Design review of a minibinder against an Actinomycetes SRPBCC family protein

The starting design is a 72-residue, three-helix minibinder that lays its first two helices against a largely hydrophobic surface of the target, an SRPBCC family protein from Actinomycetes. Nothing here was measured experimentally: all structures and effects on binding are computational predictions.

Target sequence: MKLLFEASERVAAPITRVQPLLDEGWALDAFLGRGGPTAYQYIDVDHRDGVVGFQGHWWYRGELSAAPENGTTLLTYRVYNIAPRLAWAVPLANKMFIGYDKQVRSSAAGLARAIEQHLT

Starting design: SEEEAEERARRSLKAFVRLLKALLKKERGDGPTDAELERDAREIARNILIDAPVGVSPKALRAIRRLLRLLQ

The two are predicted to dock like this:
Amino acid sequence: MKLLFEASERVAAPITRVQPLLDEGWALDAFLGRGGPTAYQYIDVDHRDGVVGFQGHWWYRGELSAAPENGTTLLTYRVYNIAPRLAWAVPLANKMFIGYDKQVRSSAAGLARAIEQHLT
Amino acid sequence: SEEEAEERARRSLKAFVRLLKALLKKERGDGPTDAELERDAREIARNILIDAPVGVSPKALRAIRRLLRLLQ
Repeated sequence: MKLLFEASERVAAPITRVQPLLDEGWALDAFLGRGGPTAYQYIDVDHRDGVVGFQGHWWYRGELSAAPENGTTLLTYRVYNIAPRLAWAVPLANKMFIGYDKQVRSSAAGLARAIEQHLT
Repeated sequence: SEEEAEERARRSLKAFVRLLKALLKKERGDGPTDAELERDAREIARNILIDAPVGVSPKALRAIRRLLRLLQ
């Protein structure tokens, strides 16, 4: 398992308000846009030590986590390459034509804002 | 422009497919034909795209749909 991208965003709310939204699945649903069934919809969701993990069928693993930071929360989105075969093709494709690093940052920022809006 | 974005995507994808074909040929030797390597490289590119979420951004969804069309 190799980390490809990481983005962190501050949530203007304490961890005691944010962590339950991760634990109960609300945050992941908001992150994915309450997505209907599509070719890229994930079927494997796990929860471990306060981290929400979600996986595709081949290479993709995403993780959402939160940590306290001076009375607010630092929300982190991590993308891993978990491909058992042809793993080298994934970072190459992302670098050459997908540009997923920008999407990772914008997705983390969007979720942070959605959480803040939900808690007001 | 949309036309320039489409052309950039086409060039980048073509470059990736060509590179992936070369790497697959090195791995698999002289057994596969060029057409088989092309088909496999394009399918790998498609599978990379569909395995990851793009979020709910309409702009991101349009970009991914463009790439999937170009891979058909």

On binder helix 1, Phe16 rests against target Leu92, Ala93, Met96 and Phe97, while Leu20 and Leu23 meet target Trp88. On helix 2, Ile48 lies against target Trp58, Trp59 and Val90, and Asp51 hydrogen-bonds to the target backbone from His57 to Tyr60. Helix 3 reaches target Phe97 through Leu67. Each mutant is built on, and compared with, the best design so far, called the template.

1. Leu24Val is computed to be favorable and becomes the template. The leucine, on helix 1, only grazes target Leu86, and the valine is similarly peripheral beside target Arg85 and Leu86. Nearby, binder Leu23 gains contact with target Leu86 and binder Glu27 forms a salt bridge with target Arg85, while some hydrophobic contacts lapse elsewhere. The benefit may therefore come from a resettling of the binder more than from the valine's own contacts.

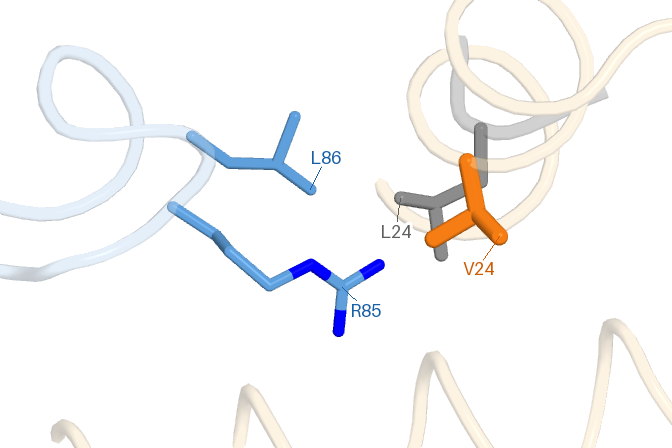
Leu24Val beside target Arg85 and Leu86, with the old binder laid onto the new pose, the old side chain gray, the new one orange and target residues blue. Only one of the repeated predictions is pictured each time, with dashes for its possible hydrogen bonds; the text follows the consensus of the predictions, so the two can differ.

2. Asp40Glu with Ile48Met comes out behind in the prediction, so the template stays. Both sit on helix 2. Glu40 preserves the salt bridge to target Arg85, and Met48 keeps the backbone hydrogen bond to target Trp59 but loses contact with target Ala89. A branched isoleucine may fit this patch better than a flexible methionine, although neither mutation is tested alone.

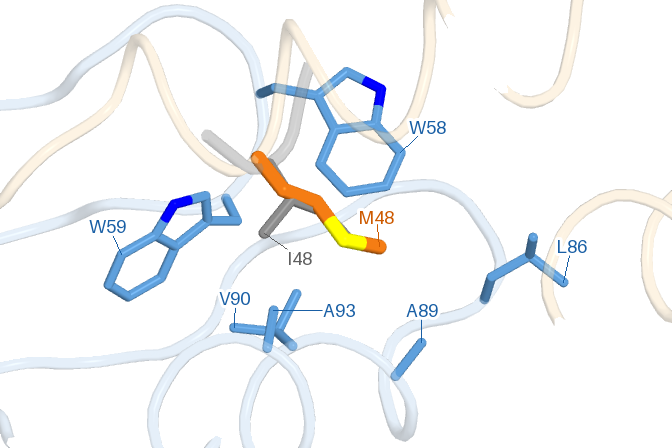
Ile48Met among target Trp58, Trp59, Leu86, Ala89, Val90 and Ala93.

3. Ala52Met with Pro53Gln, at the end of helix 2, is favored by the calculation, and both are carried forward. In the template's pose, Ala52 has no stable partner, whereas methionine reaches target Ala93, Asn94, Phe97, Ile98 and Tyr100. Gln53 gives up the proline's backbone hydrogen bond to target Tyr40 and only brushes target Ala39, while binder Ser57 gains a hydrogen bond to target Gln103. Filling a mostly hydrophobic pocket is a plausible explanation, but removing the proline may also help the following loop settle.

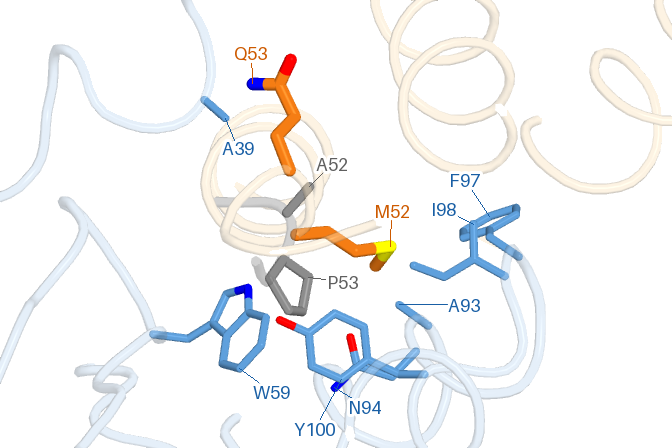
Ala52Met and Pro53Gln with target Ala39, Trp59, Ala93, Asn94, Phe97, Ile98 and Tyr100.

4. Ser12Ile with Leu19Val leaves the prediction about level and is not kept. On helix 1, Ile12 lies against target Phe97 as the serine does, and the shorter Val19 draws back from target Trp88. Either these contacts matter little or the two effects offset each other.

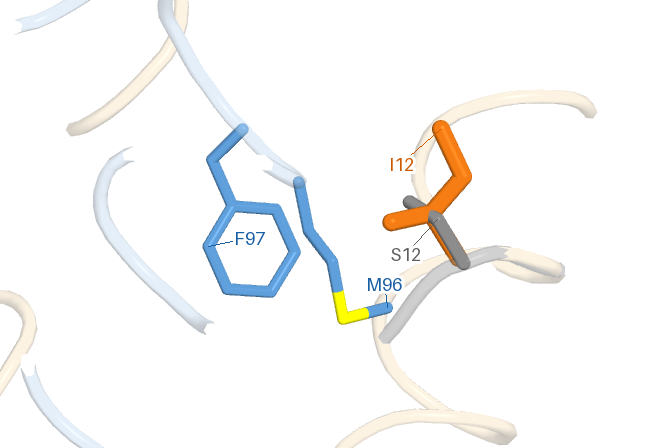
Ser12Ile next to target Met96 and Phe97.

5. Glu3Ala is computed to be neutral, and the template is unchanged. This position near the start of helix 1 makes no lasting contact with the target as either residue, which is consistent with its charge being dispensable.

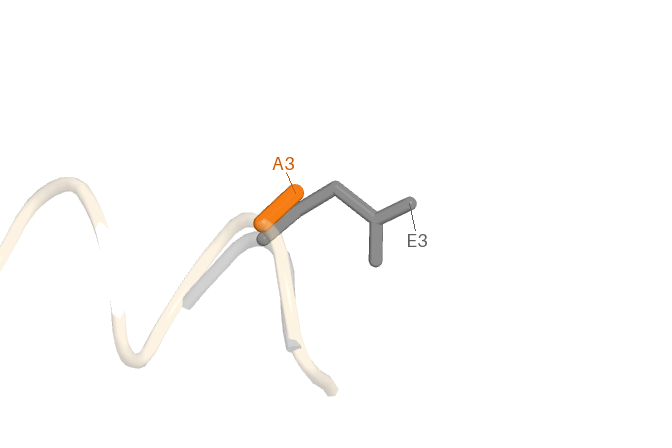
Glu3Ala, with no target residue near enough to be drawn.

6. Met52Ala with Val56Asp is strongly disfavored by the calculation and is dropped. The mutant cannot be placed reliably on the target, so its contacts are unknown. In the template, Met52 fills its pocket and the loop residue Val56 leans on target Tyr100 and Gln103. Emptying the pocket while putting a charge against an aromatic surface could undermine this end of the interface, but the two costs cannot be separated.

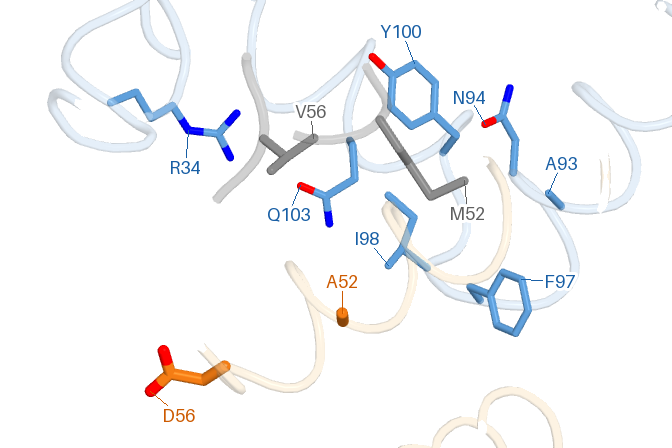
Met52Ala and Val56Asp laid onto the earlier design's pose, with target residues including Arg34, Phe97, Ile98, Tyr100 and Gln103.

7. Gly55Val comes out about even with the template and is not adopted. The glycine, in the loop after helix 2, makes backbone hydrogen bonds to target Arg34 and Ser107. Valine exchanges these for contact with target Phe31, and binder Asn47 and Ile50 pick up target His57. The gains and losses appear to balance.

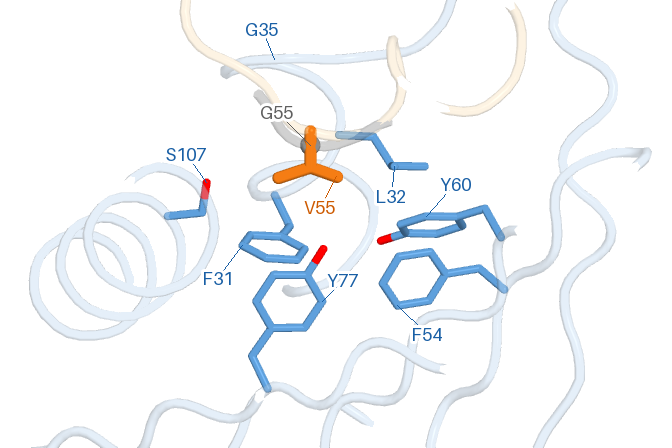
Gly55Val amid target residues including Phe31, Leu32, Phe54, Tyr60 and Ser107.

8. Leu23Phe with Asp51Leu falls far behind in the prediction and is discarded. No dependable bound structure emerges. In the template, Leu23 touches target Leu86 and Trp88, and Asp51 hydrogen-bonds to the backbone of target His57, Trp58, Trp59 and Tyr60. A carboxylate is well suited to a loop's backbone amides, and a leucine side chain cannot replace those bonds. That loss is a likely cause, though the bulkier Phe23 may contribute.

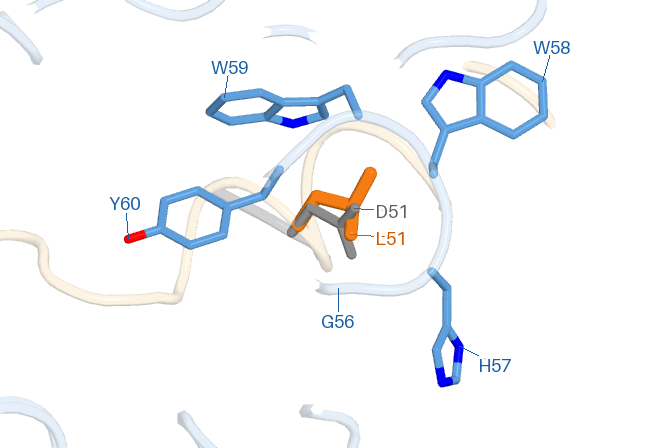
Asp51Leu laid onto the earlier design's pose, beside target Gly56 through Tyr60.

9. Phe16Leu with Ile44Trp is computed to be highly unfavorable, and the template stands. Phe16 spans target Ala89, Ala93, Met96 and Phe97, of which leucine retains only Phe97. On helix 2, Trp44 keeps target Trp58 and adds target Arg85 and Leu86, but binder Asp40 loses its salt bridge and binder Ile48 loses target Val90. Poorer coverage of the target helix, crowding by the tryptophan, or both could be responsible.

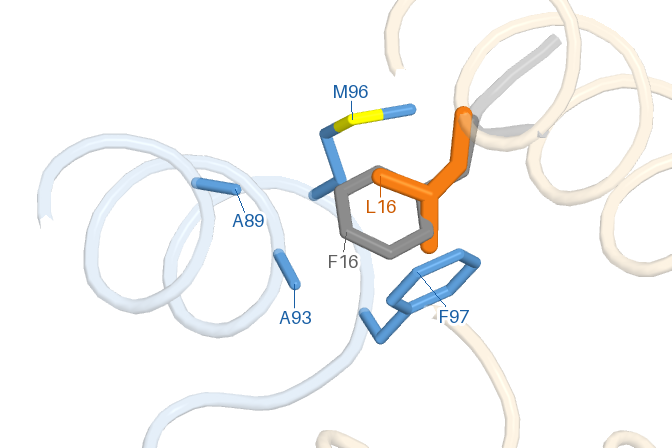
Phe16Leu facing target Ala89, Ala93, Met96 and Phe97.

10. Met52Leu is disfavored by the calculation, so methionine stays. Leucine occupies much the same pocket, but it gains target Trp59 and loses target Ala93, and binder Phe16 slips off target Ala89. This single mutation suggests that hydrophobicity alone is not enough here, and that methionine's longer, unbranched chain fits better.

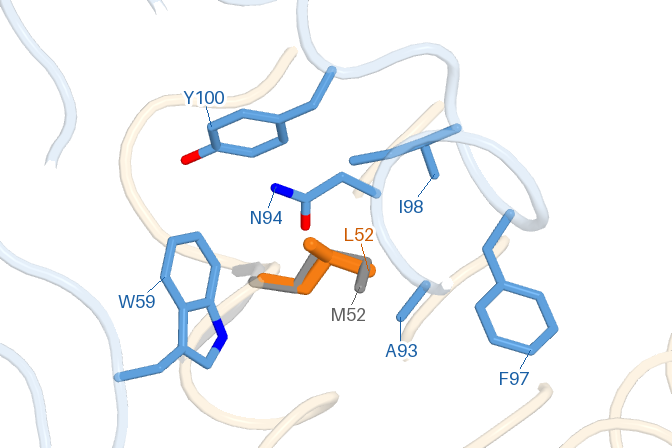
Met52Leu among target Trp59, Ala93, Asn94, Phe97, Ile98 and Tyr100.

11. Leu23Gly comes out ahead in the prediction and joins the template. Glycine surrenders most of the leucine's contact with target Leu86 and Trp88, and binder Leu19 also leaves that tryptophan. In return, binder Phe16 reaches target Leu92 and binder Ile44 reaches target Leu86. Glycine usually costs helix stability, so the result is unusual; removing bulk may let neighboring side chains seat more closely.

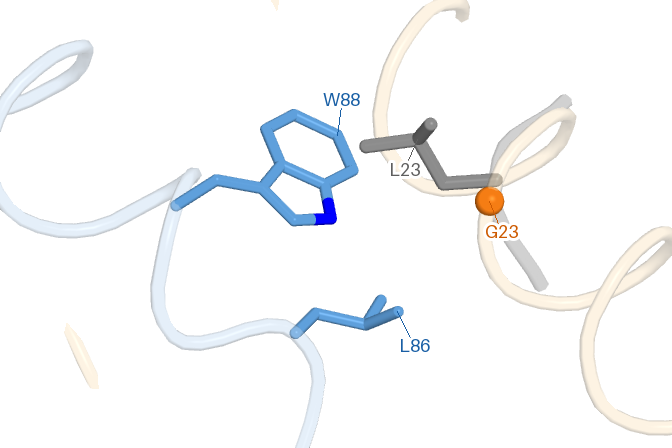
Leu23Gly opposite target Leu86 and Trp88.

12. Ser12Asp makes no appreciable difference to the prediction and is left out. The serine now only skims target Met96 and Phe97. Aspartate rests on that methionine, while binder Met52 loses contact with target Phe97. A charge seems tolerable at this edge of the interface.

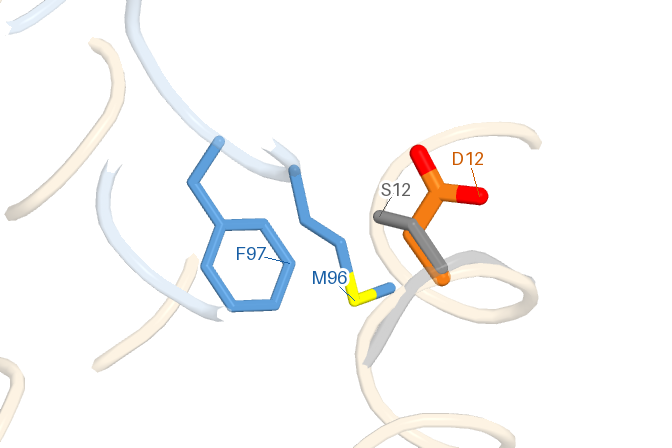
Ser12Asp alongside target Met96 and Phe97.

13. Ser12Phe with Met52Ala is computed to be unfavorable and is not retained. Phe12 makes fuller contact with target Met96 and Phe97, but Ala52 hardly reaches the walls of the pocket that methionine fills. Given the tolerance at binder position 12 and the predicted cost of Met52Leu, the vacated pocket is the likelier cause, though this pair does not isolate it.

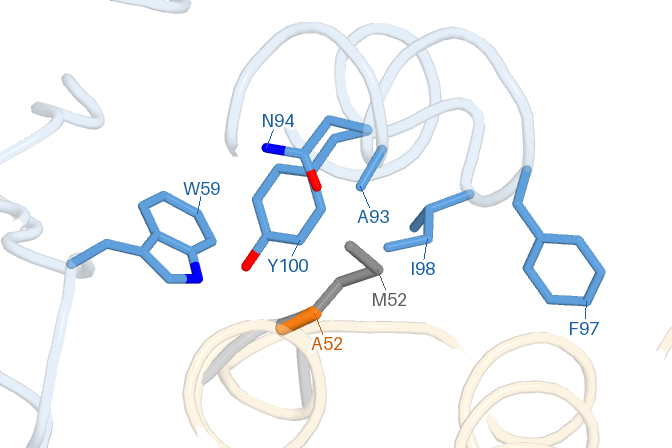
Met52Ala with target Trp59, Ala93, Asn94, Phe97, Ile98 and Tyr100.

14. Val54Ile is neither favored nor disfavored by the calculation, and valine remains. Either loop residue nestles against target Ile43, Phe54 and Tyr60 and makes a backbone hydrogen bond to target Tyr100. Isoleucine adds target Tyr40, while binder Met52 loses target Phe97. Valine appears large enough for this site.

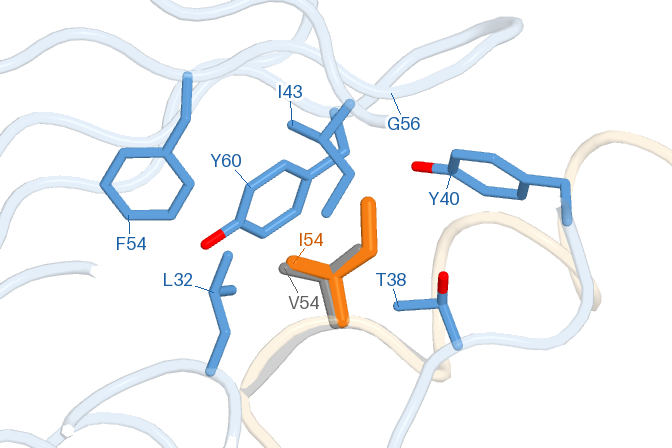
Val54Ile surrounded by target residues including Tyr40, Ile43, Phe54 and Tyr60.

15. Arg28Asp is computed to be roughly neutral and is not carried forward. At the end of helix 1, it replaces a glancing contact with target Arg85 by a salt bridge. Binder Asp40 loses its own bridge to that arginine, so one ion pair seems simply to replace another.

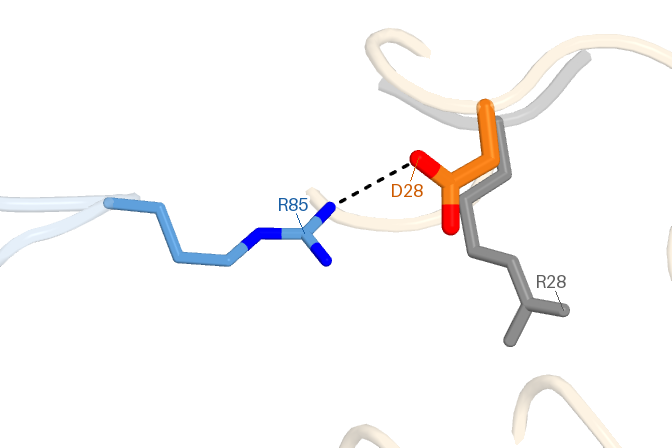
Arg28Asp near target Arg85.

16. Ser12Gly with Asp40Asn comes out level in the prediction, leaving the template as it is. Gly12, like the serine, stays at the fringe of target Met96 and Phe97. Asn40 turns the salt bridge with target Arg85 into a hydrogen bond, which suggests that a charge at this binder position is not essential.

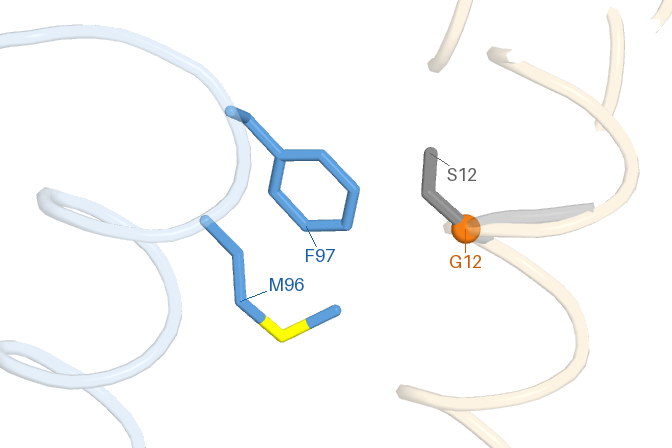
Ser12Gly by target Met96 and Phe97.

The best design overall is mutant 11, which carries Leu23Gly, Leu24Val, Ala52Met and Pro53Gln. It comes out far ahead of the starting design in the prediction, and its interface is modelled with confidence.

Final design: SEEEAEERARRSLKAFVRLLKAGVKKERGDGPTDAELERDAREIARNILIDMQVGVSPKALRAIRRLLRLLQ

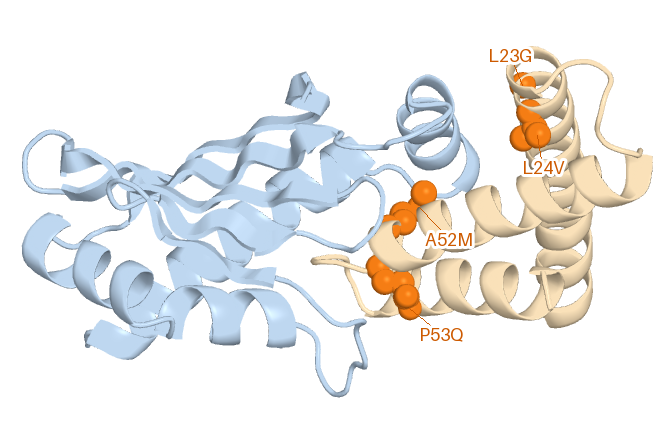
The whole final complex, with the target pale blue, the binder pale orange and side chains that differ from the start shown as orange spheres.

The predictions favor a binder that covers the target's helical face from Ala89 to Phe97 while gripping the backbone from His57 to Tyr60. The clearest side-chain preference is at binder position 52, where methionine fills the pocket lined by target Ala93, Asn94, Phe97, Ile98 and Tyr100. Leucine is disfavored there, as are both mutants that restore alanine. The predictions also support keeping the binder's aromatic Phe16, branched Ile48, hydrogen-bonding Asp51 and nonpolar Val56, although the evidence for each comes from paired mutations. Binder position 54 takes valine or isoleucine against target Ile43, Phe54 and Tyr60.

Near target Arg85, Leu86 and Trp88, the calculation prefers smaller binder residues, with glycine at 23 and valine at 24. Large aromatics at binder positions 23 and 44 are best avoided, since each appears only in a strongly disfavored pair. Binder Glu27 and Asp40 already pair with target Arg85, and another acid nearby brings no predicted gain. Binder positions 3, 12 and 55 tolerate substitution but show no computed benefit from it.